Target, an Asp23/Gls24 family envelope stress response protein from Bacillaceae (possibly one domain of it): MLKKRNPVAEGIINTIVEANIDDFEHIEMYKRMQFTNIFPSPIGEALNISYPDNEKVKIKINVTVVDTPSVIQKLPVLQEKIAEEIREFTGVNVEKIDIAIKRYIHGKKQ
Starting binder, a nanobody: DVQLQESGGGLVQAGGSLRLSCAASGSLLDFKLIGWWRQAPGKEREFVARILLGALIRLADSVKGRFTISIDSAENTLALQMNRLKPEDTAVYYCFARGEDAYWGQGTQVTVSS

Predicted structure:
């Protein structure tokens, strides 16, 4: 229990999560509605990282999805790719990734 | 306010090569993520390759061993070298950059004939 939270590793993990979500069409990081556009949406509302011990992380990701037949089936693939990339670049083991769908939006014609 | 402009697309026979370039109005090394996406008609857009934090490269499984992504910092361009092209690689290719906001290029057509 002597290991401190590592802000550099956390920054890398945040960026890996964003990059992997960007790889998937129809899945986006959740952004709360603003009554004005002058307040930036903090990333902390969409992504939470916790440290159950010195060697592991738990990740919770809030997403907005486009409601299409295949989008739910993509979530396990997204979880696996995030965990794989975090392990590869940081050496940190991901105990679990929870993805919470906070908003469904109507699918675009395509 | 970043503008991204792709070039280098065109028609090529299967087995051939093309090199795509993306010029940016701001320094490409300042982005957390830069890369290439593609979209074929009637399909979802597809990740192709990216560079994370200026150093960490990832390629889609379908292009590993055939495509290479790189930054030319002197020219401030992002490149995608595409070798052993297949008809399945036919798509519009988009340059993408993410900092606080996401920026997309207009796209360049790549067509691979058999």
């Amino acid at each position: 229990m002597l290991k401190k939270r590592n802000p550099v590793a956390e920054g890398i993990i945040n960026t890996i999560v964003e990059a992997n979500i960007d790889d998937f069409e129809h899945i986006e990081m959740y952004k709360r509605m603003q009554f004005t556009n002058i307040f930036p949406s903090p990333i902390g509302e969409a992504l939470n990282i916790s440290y159950p011990d010195n060697e592991k992380v738990k990740i919770k990701i809030n997403v907005t999805v486009v409601d299409t037949p295949s989008v739910i089936q993509k979530l396990p693939v997204l979880q696996e790719k995030i965990a794989e990339e975090i392990r590869e670049f940081t050496g940190v083991n991901v105990e679990k990734i929870d993805i919470a769908i906070k908003r469904y939006i109507h699918g675009k014609k395509q | 306010d970043v503008q991204l402009q792709e070039s280098g697309g065109g028609l090529v026979q299967a087995g051939g090569s093309l090199r795509l370039s993306c010029a940016a109005s701001g320094s490409l090394l300042d982005f957390k993520l830069i890369g290439w996406w593609r979209q074929a008609p009637g399909k979802e857009r597809e990740f192709v390759a990216r560079i994370l934090l200026g150093a960490l490269i990832r390629l889609a499984d379908s292009v590993k061993g055939r495509f290479t992504i790189s930054i030319d910092s002197a020219e401030n361009t992002l490149a995608l070298q595409m070798n052993r092209l297949k008809p399945e690689d036919t798509a519009v290719y988009y340059c993408f950059a993410r900092g606080e906001d996401a920026y997309w290029g207009q796209g360049t057509q790549v067509t691979v004939s058999s």

Residues are numbered sequentially along each chain as shown. The structures and the outcomes described here are all computed; no experiment has tested any of them.

The site on the target is built mostly from helices. They supply an apolar strip (Ile12, Thr15, Ile16, Ala19 and Phe89) bordered by many acidic residues: Glu18, Asp22, Asp23, Glu85 and Glu88. Phe24, Glu25 and Lys31 add loop surface at the edge, and Lys74 is a rare positive charge.

In the starting model, the binder meets this surface with all three CDRs and part of its framework. From CDR1, Lys32 pairs with Glu18 and Leu33 rests on Ala19. CDR2 lays Leu52, Leu53 and Leu56 along the apolar strip, while Arg50 and Arg58 reach acidic residues. Phe96 and Arg98 of CDR3 sit at Asp22. In the framework, Trp37, Arg45 and Phe47 cover the stretch from Asp22 to Glu25, and Glu44 pairs with Lys74. This starting binder is the first incumbent, and each mutant below is compared with the incumbent of its moment.

The first mutant carries Arg98Leu, in CDR3. In the incumbent, Arg98 lies against the target's Asp22 and forms a salt bridge with it. The complex formed by the target and the binder bearing Arg98Leu is predicted to be looser than with the incumbent, which is retained. The model does not settle on a placement for this mutant, so no new contacts can be read. A likely reason is charge: leucine cannot pair with Asp22 and offers the acid only an apolar side chain.

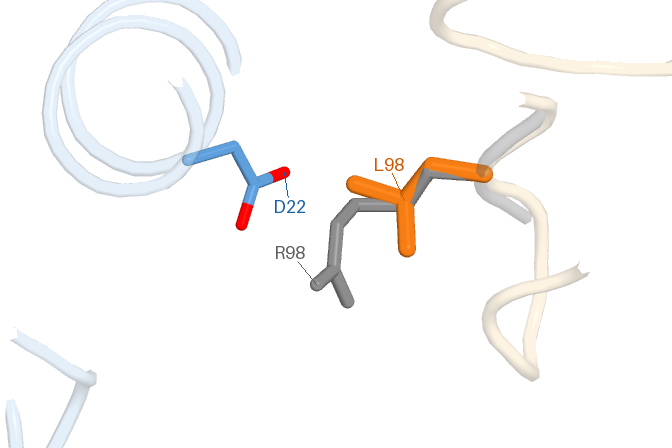
Arg98Leu laid onto the starting design's pose, with the old side chain in gray, the new one in orange and the target's Asp22 in blue. Here and below, any dashes link polar atoms that lie close in one sampled model; a bond that most other predictions lack is treated as absent in the text.

The next mutation, Arg50Ile, falls in CDR2. Arg50 rests on the target's Ala19 and makes salt bridges with Asp23 and Glu85, linking two acidic positions. Checked in silico, Arg50Ile looks like a binder downgrade, and the incumbent stays. Again the model gives no dependable arrangement of the complex. Isoleucine could still meet Ala19, but it has no charge to offer Asp23 or Glu85, which probably accounts for the loss.

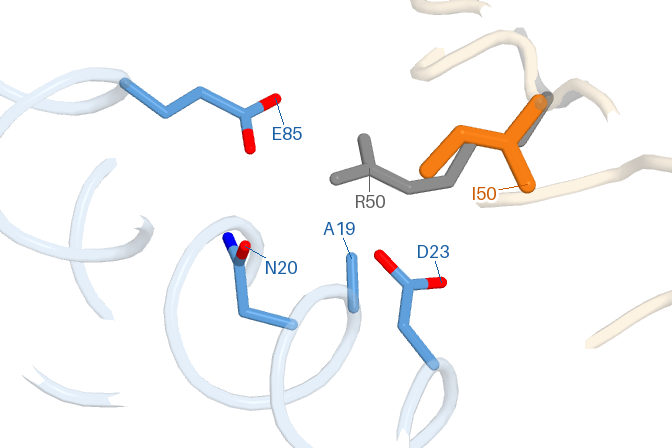
Arg50Ile laid onto the starting design's pose, with the target's Ala19, Asn20, Asp23 and Glu85.

Leu56Thr changes another CDR2 residue. Leu56 sits against the target's Phe89, an apolar contact at one end of the strip. The predicted affinity of the Leu56Thr variant for the target decreases, so the incumbent is unchanged. The contacts of Thr56 cannot be assigned with confidence. Threonine is smaller and more polar than leucine, and so probably a poorer partner for the Phe89 ring.

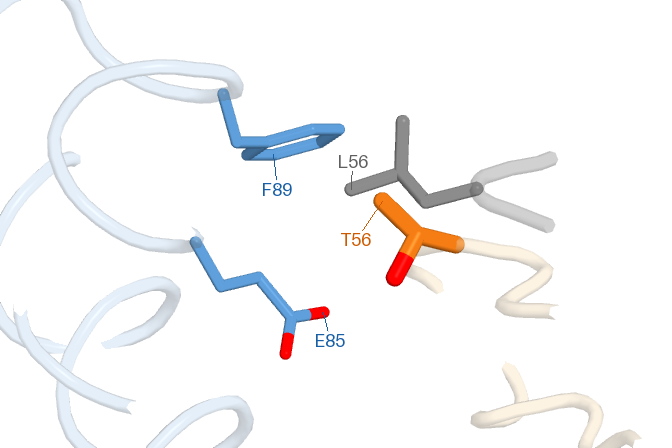
Leu56Thr, with the target's Glu85 and Phe89.

The same position then receives glutamine. Leu56Gln replaces the side chain resting on Phe89 with one of comparable length that ends in an amide. Entry Leu56Gln — effect: predicted unfavorable for binding; the incumbent is kept. No reliable pose emerges to show where Gln56 goes. The probable cost is polarity, since an amide gains little from an aromatic ring and gives up water to sit beside it.

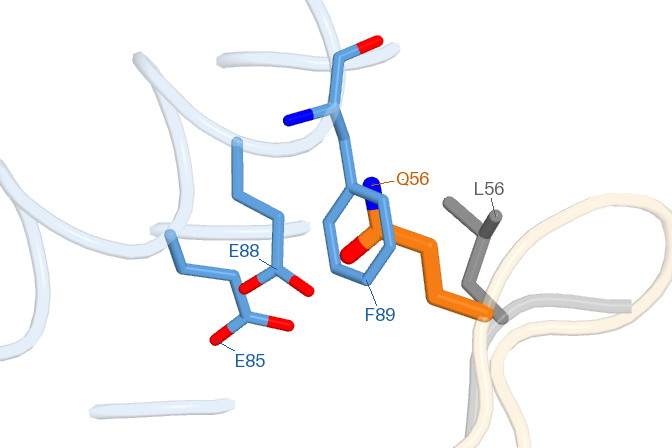
Leu56Gln laid onto the starting design's pose, with the target's Glu85, Glu88 and Phe89.

Leu56Ile tests a much closer relative. Isoleucine has the same number of carbons as leucine and is also apolar, but it branches nearer the backbone; the contact at stake is again the one with Phe89. In the model, the Leu56Ile variant looks like a worse binder than the incumbent, which remains in place. The new side chain's contacts are unresolved. Loss of apolar character cannot be the explanation here, so the difference in side-chain shape is the likelier one, though no contact confirms it.

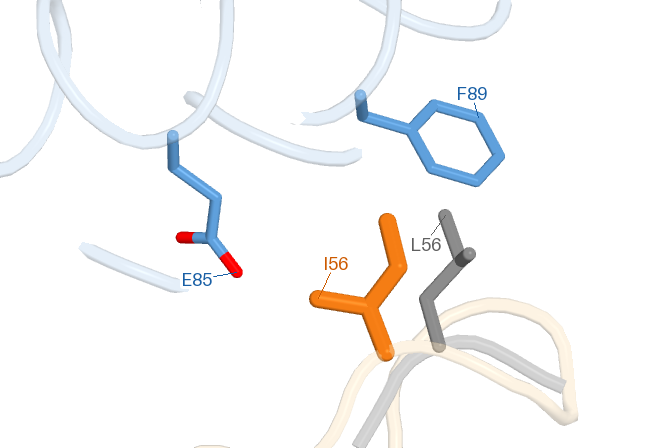
Leu56Ile, with the target's Glu85 and Phe89.

Leu56Asp puts a negative charge where Leu56 touches Phe89. When Leu56Asp is introduced, the complex with the target is predicted to be weaker, and the incumbent carries on. The mutant has no well-defined placement on the target. Aspartate loses the apolar contact and also adds negative charge to a neighborhood that already holds Glu85 and Glu88, so repulsion may contribute.

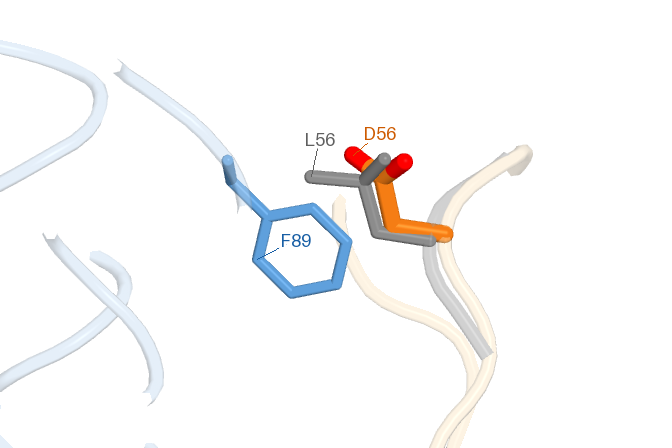
Leu56Asp laid onto the starting design's pose, with the target's Phe89.

Arg50His returns to the CDR2 arginine that rests on Ala19 and pairs with Asp23 and Glu85. The complex formed by the target and the binder bearing Arg50His is likely looser than with the incumbent, according to the model, and the incumbent stands. The prediction leaves the position of His50 uncertain. Histidine is shorter than arginine and mostly uncharged near neutral pH, so it is probably a weak substitute between two acids.

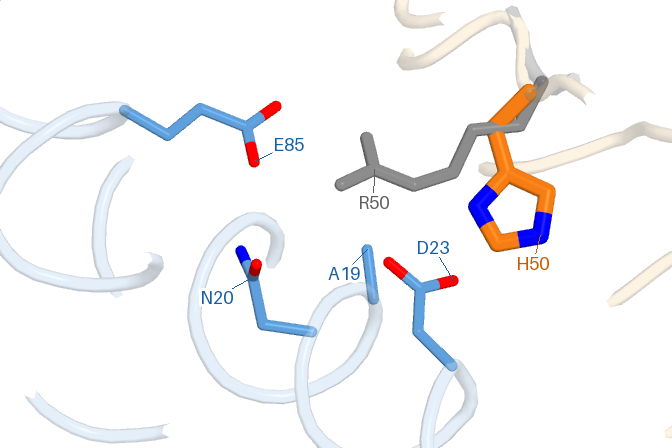
Arg50His laid onto the starting design's pose, with the target's Ala19, Asn20, Asp23 and Glu85.

Leu56Asn brings a short amide to the position facing Phe89. Checked in silico, Leu56Asn looks like a binder downgrade, and the incumbent does not change. Its contacts remain undefined. Asparagine is both smaller and more polar than leucine, which probably leaves Phe89 without a good apolar partner.

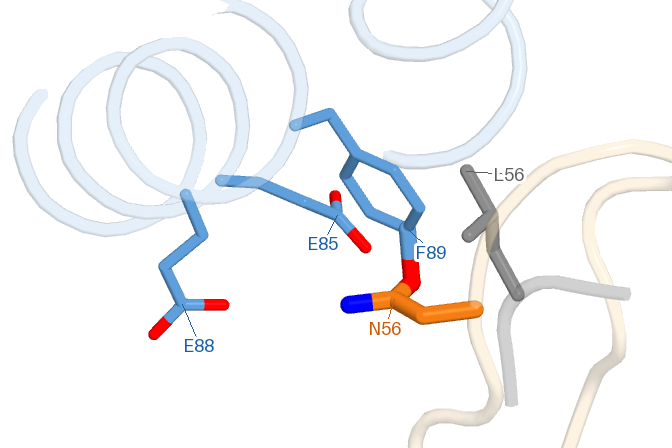
Leu56Asn, with the target's Glu85, Glu88 and Phe89.

Leu52Tyr alters the middle of CDR2. Leu52 lies on the target's Thr15, Ile16 and Ala19, in the center of the apolar strip. The predicted affinity of the Leu52Tyr variant for the target increases, and this mutant becomes the incumbent. Tyr52 keeps all three contacts, extends to Glu85 and Phe89, and hydrogen-bonds to Glu85. Nearby, Leu56 now also reaches Ile12, and Trp37 hydrogen-bonds to Asp23 while leaving Phe24. Arg45 exchanges a backbone hydrogen bond to Glu25 for a side-chain one to the backbone of Asp22. The gain probably reflects a larger aromatic side chain that also carries a polar group to an acid.

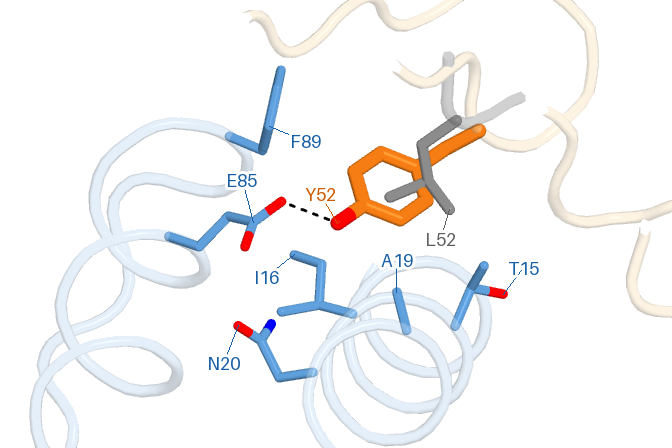
Leu52Tyr, with the target's Thr15, Ile16, Ala19, Asn20, Glu85 and Phe89.

On this new background, Arg50Asp reverses the charge at position 50, where arginine faces the target's Asp23 and Glu85 and rests on Ala19. Entry Arg50Asp — effect: predicted strongly unfavorable for binding. The incumbent is kept, and the mutant's own contacts cannot be trusted. Aspartate not only gives up the salt bridges but probably repels the same two acids.

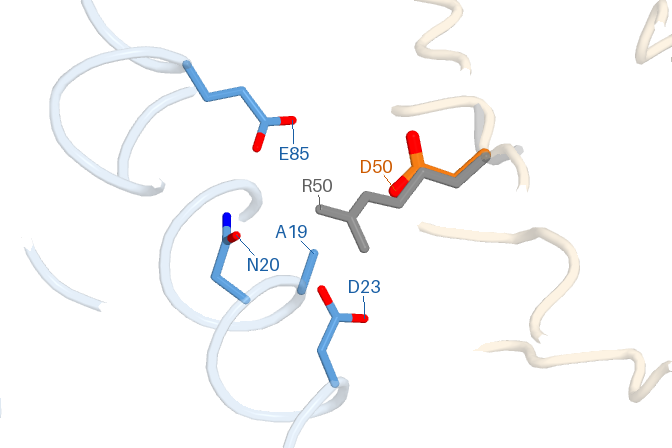
Arg50Asp laid onto the incumbent's pose, with the target's Ala19, Asn20, Asp23 and Glu85.

Arg58Gly removes a side chain at the far end of CDR2. In the incumbent, Arg58 lies against Glu85 and Phe89 and forms salt bridges with Glu85 and Glu88. In the model, the Arg58Gly variant looks like a much worse binder than the incumbent, which stays. No steady complex is predicted. Glycine has no side chain with which to replace either the charge or the packing, and that is the probable cause.

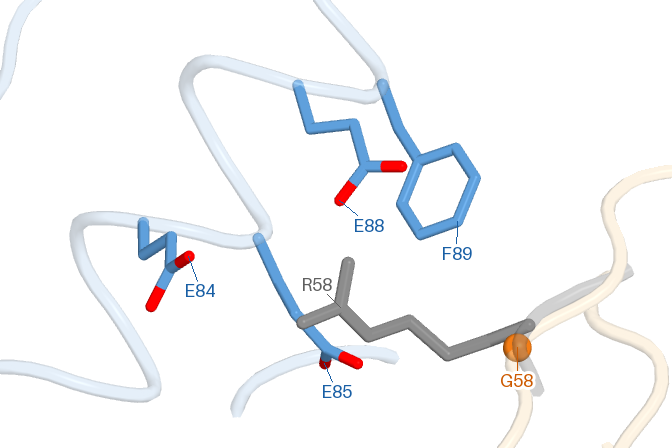
Arg58Gly, with the target's Glu84, Glu85, Glu88 and Phe89.

Arg58Tyr fills the same place with an aromatic ring in place of the charged chain that meets Glu85, Glu88 and Phe89. When Arg58Tyr is introduced, the complex with the target is predicted to be weaker, and the incumbent remains. This time the contacts are visible: Tyr58 still lies on Glu85 and Phe89, but both salt bridges are gone, and the neighboring Leu56 loses Phe89. Because the packing at position 58 survives, the missing positive charge is the likelier problem.

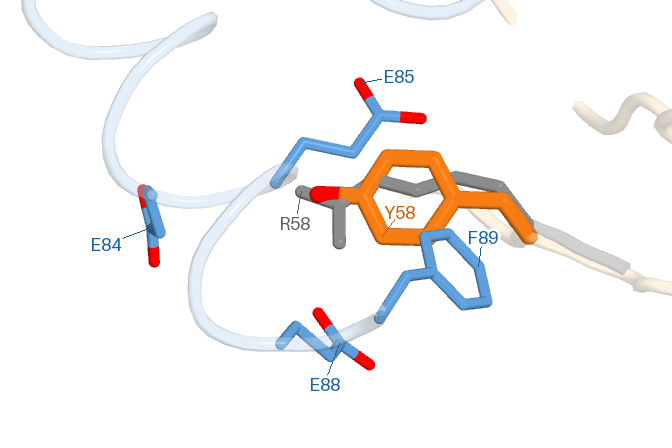
Arg58Tyr, with the target's Glu84, Glu85, Glu88 and Phe89.

Tyr52Phe takes away only the hydroxyl of Tyr52, the residue that spans Thr15, Ile16, Ala19, Glu85 and Phe89 and hydrogen-bonds to Glu85. The complex formed by the target and the binder bearing Tyr52Phe is predicted to be much looser than with the incumbent, which is retained. The model finds no convincing arrangement for the mutant. Phenylalanine keeps the ring but cannot make the side-chain hydrogen bond, so an apolar edge probably sits unsatisfied beside Glu85.

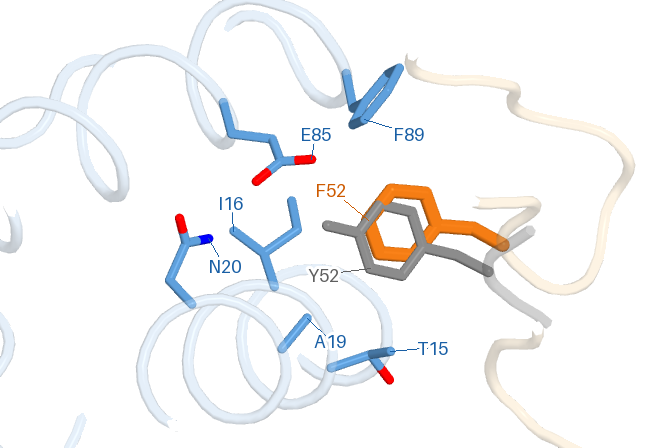
Tyr52Phe, with the target's Thr15, Ile16, Ala19, Asn20, Glu85 and Phe89.

Leu33Ile moves to CDR1, where Leu33 rests on the target's Ala19. Checked in silico, Leu33Ile looks like a binder upgrade, and it joins Leu52Tyr in the new incumbent. Ile33 keeps Ala19 and adds contacts with Thr15 and Glu18. The two side chains match in size and polarity, so the benefit probably comes from the different branching, which appears to cover more of the helix.

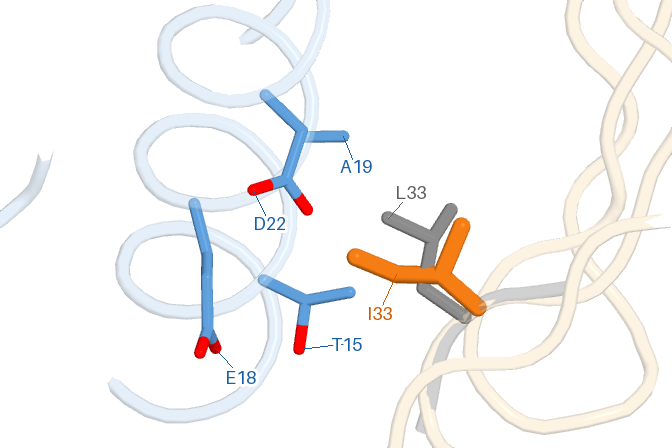
Leu33Ile, with the target's Thr15, Glu18, Ala19 and Asp22.

Arg98Asn revisits CDR3. Arg98 now touches Glu18 as well as Asp22, and keeps its salt bridge with the latter. The predicted affinity of the Arg98Asn variant for the target decreases, leaving the incumbent in place. Asn98 hydrogen-bonds to Glu18 but no longer meets Asp22. Elsewhere, Ile33 loses Glu18, Glu44 loses its salt bridge with Lys74 and comes near the like-charged Glu25, and Arg45 loses its hydrogen bond to the backbone of Asp22. A short neutral amide probably cannot stand in for a long positive side chain between two acids.

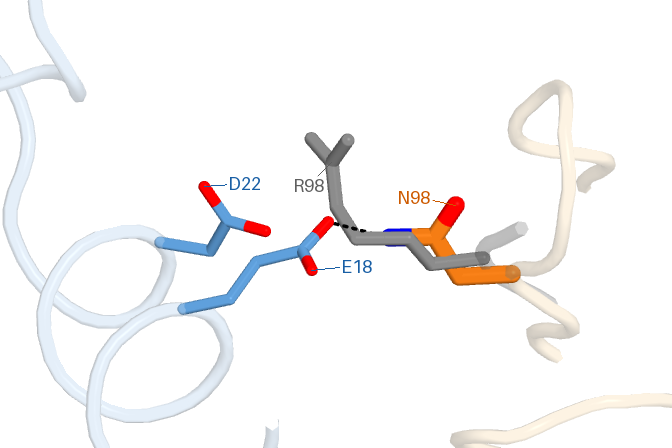
Arg98Asn, with the target's Glu18 and Asp22.

Tyr52Thr shrinks the central CDR2 residue, which in this incumbent lies on Thr15, Ile16, Ala19 and Phe89 and hydrogen-bonds to Glu85. Entry Tyr52Thr — effect: predicted about neutral for binding; the incumbent is kept. Thr52 retains only Thr15. Leu56 leaves Ile12, Arg45 loses its bond to Asp22, and Glu44 trades its Lys74 salt bridge for a hydrogen bond to His26, close to Glu25. Arg50 gains packing on Asp23. So many lost contacts would suggest a weaker complex, and the listed gains do not clearly explain why the two come out level.

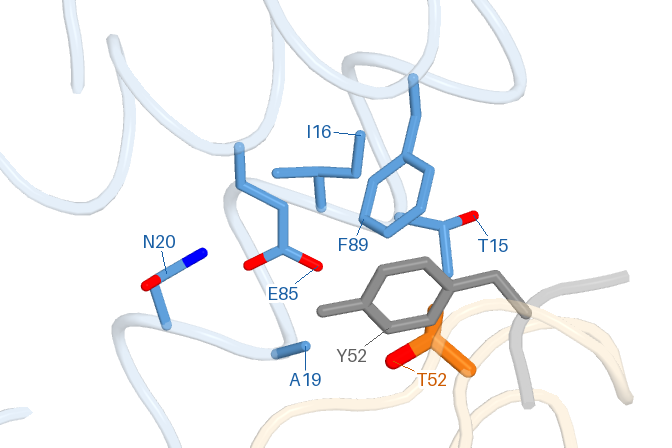
Tyr52Thr, with the target's Thr15, Ile16, Ala19, Asn20, Glu85 and Phe89.

Leu53Lys places a charge in the apolar part of CDR2, where Leu53 rests on the target's Ile12. In the model, the Leu53Lys variant looks like a far worse binder than the incumbent, which stays. Lys53 finds no lasting partner on the target, and Leu56 also loses Ile12; a new salt bridge between Arg58 and Glu84 does not make up for this. Lysine is probably a poor match for an apolar patch, where its charge goes unpaired.

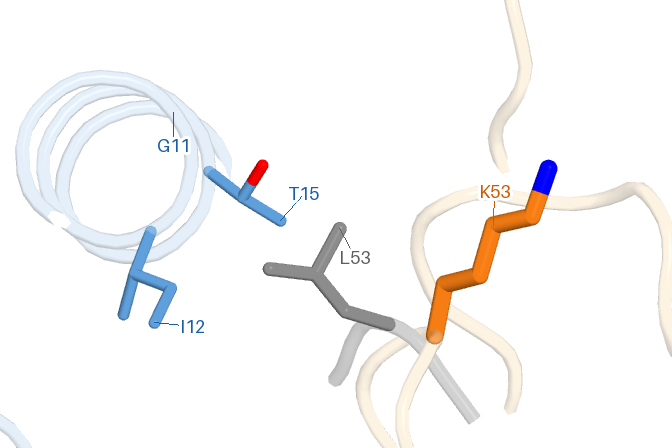
Leu53Lys, with the target's Gly11, Ile12 and Thr15.

Arg58Lys exchanges one positive side chain for another. Arg58 here lies on Glu85 and Phe89 and forms a salt bridge with Glu85. When Arg58Lys is introduced, the complex with the target is predicted to be tighter, and the mutant becomes the incumbent. Lys58 keeps both packing contacts, while its salt bridge is now with Glu88 instead of Glu85. Retaining the positive charge plausibly matters, but the contacts do not show why lysine should surpass arginine.

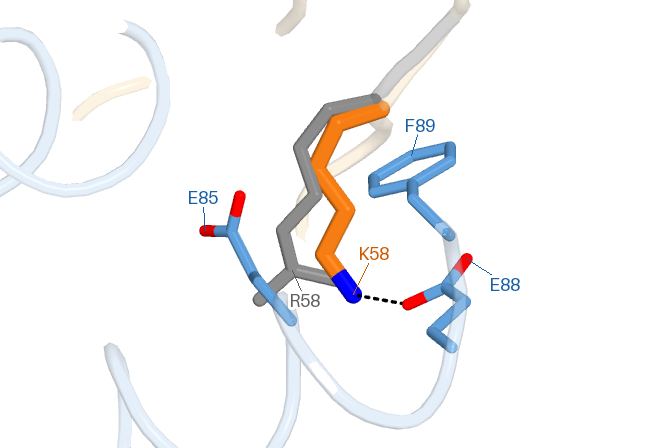
Arg58Lys, with the target's Glu85, Glu88 and Phe89.

The best design overall is this last incumbent, which combines Leu52Tyr, Leu33Ile and Arg58Lys. It is predicted to bind far better than the starting binder, and its modelled interface is confident.

Final binder: DVQLQESGGGLVQAGGSLRLSCAASGSLLDFKIIGWWRQAPGKEREFVARIYLGALIKLADSVKGRFTISIDSAENTLALQMNRLKPEDTAVYYCFARGEDAYWGQGTQVTVSS

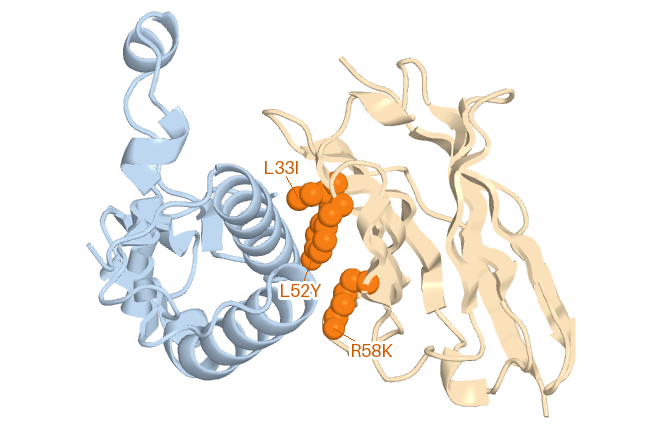
The whole final complex, with the target in pale blue, the binder in pale orange and the side chains that differ from the start as orange spheres.

Taken together, the predictions favor a binder that matches the target's two kinds of surface: an apolar strip and the acids around it. Positive charge is favored at three binder positions. Arginine at position 50 faces Asp23 and Glu85, and isoleucine, histidine and especially aspartate all fare worse there. Arginine at position 98 serves Asp22, with leucine and asparagine both inferior. Position 58, near Glu85 and Glu88, prefers lysine to arginine, while tyrosine is worse and glycine much worse.

Along the strip, the predictions favor leucine at position 56, against Phe89 and Ile12. Polar and acidic replacements are disfavored, and so is isoleucine, so being apolar is not enough. Leucine at position 53 suits Ile12 and Thr15, and the one change tried there, to lysine, is strongly disfavored. At position 33, isoleucine is preferred to leucine beside Thr15, Glu18 and Ala19.

Position 52 is less clear-cut. Tyrosine, which reaches both the strip and Glu85, is favored over leucine and strongly over phenylalanine, yet threonine scores level with it. The safest reading is to avoid a purely apolar side chain here, without assuming that an aromatic one is essential.

Other contacts in the final model look useful but were never varied: Lys32 with Glu18, Glu44 with Lys74, Arg45 with Asp22 and Glu25, and Trp37, Phe47 and Phe96 around Asp22 and Asp23. Keeping them is a reasonable default, not a tested lesson. Above all, the predictions advise against placing negative charge near the target's acids, or unpaired charge on its apolar strip.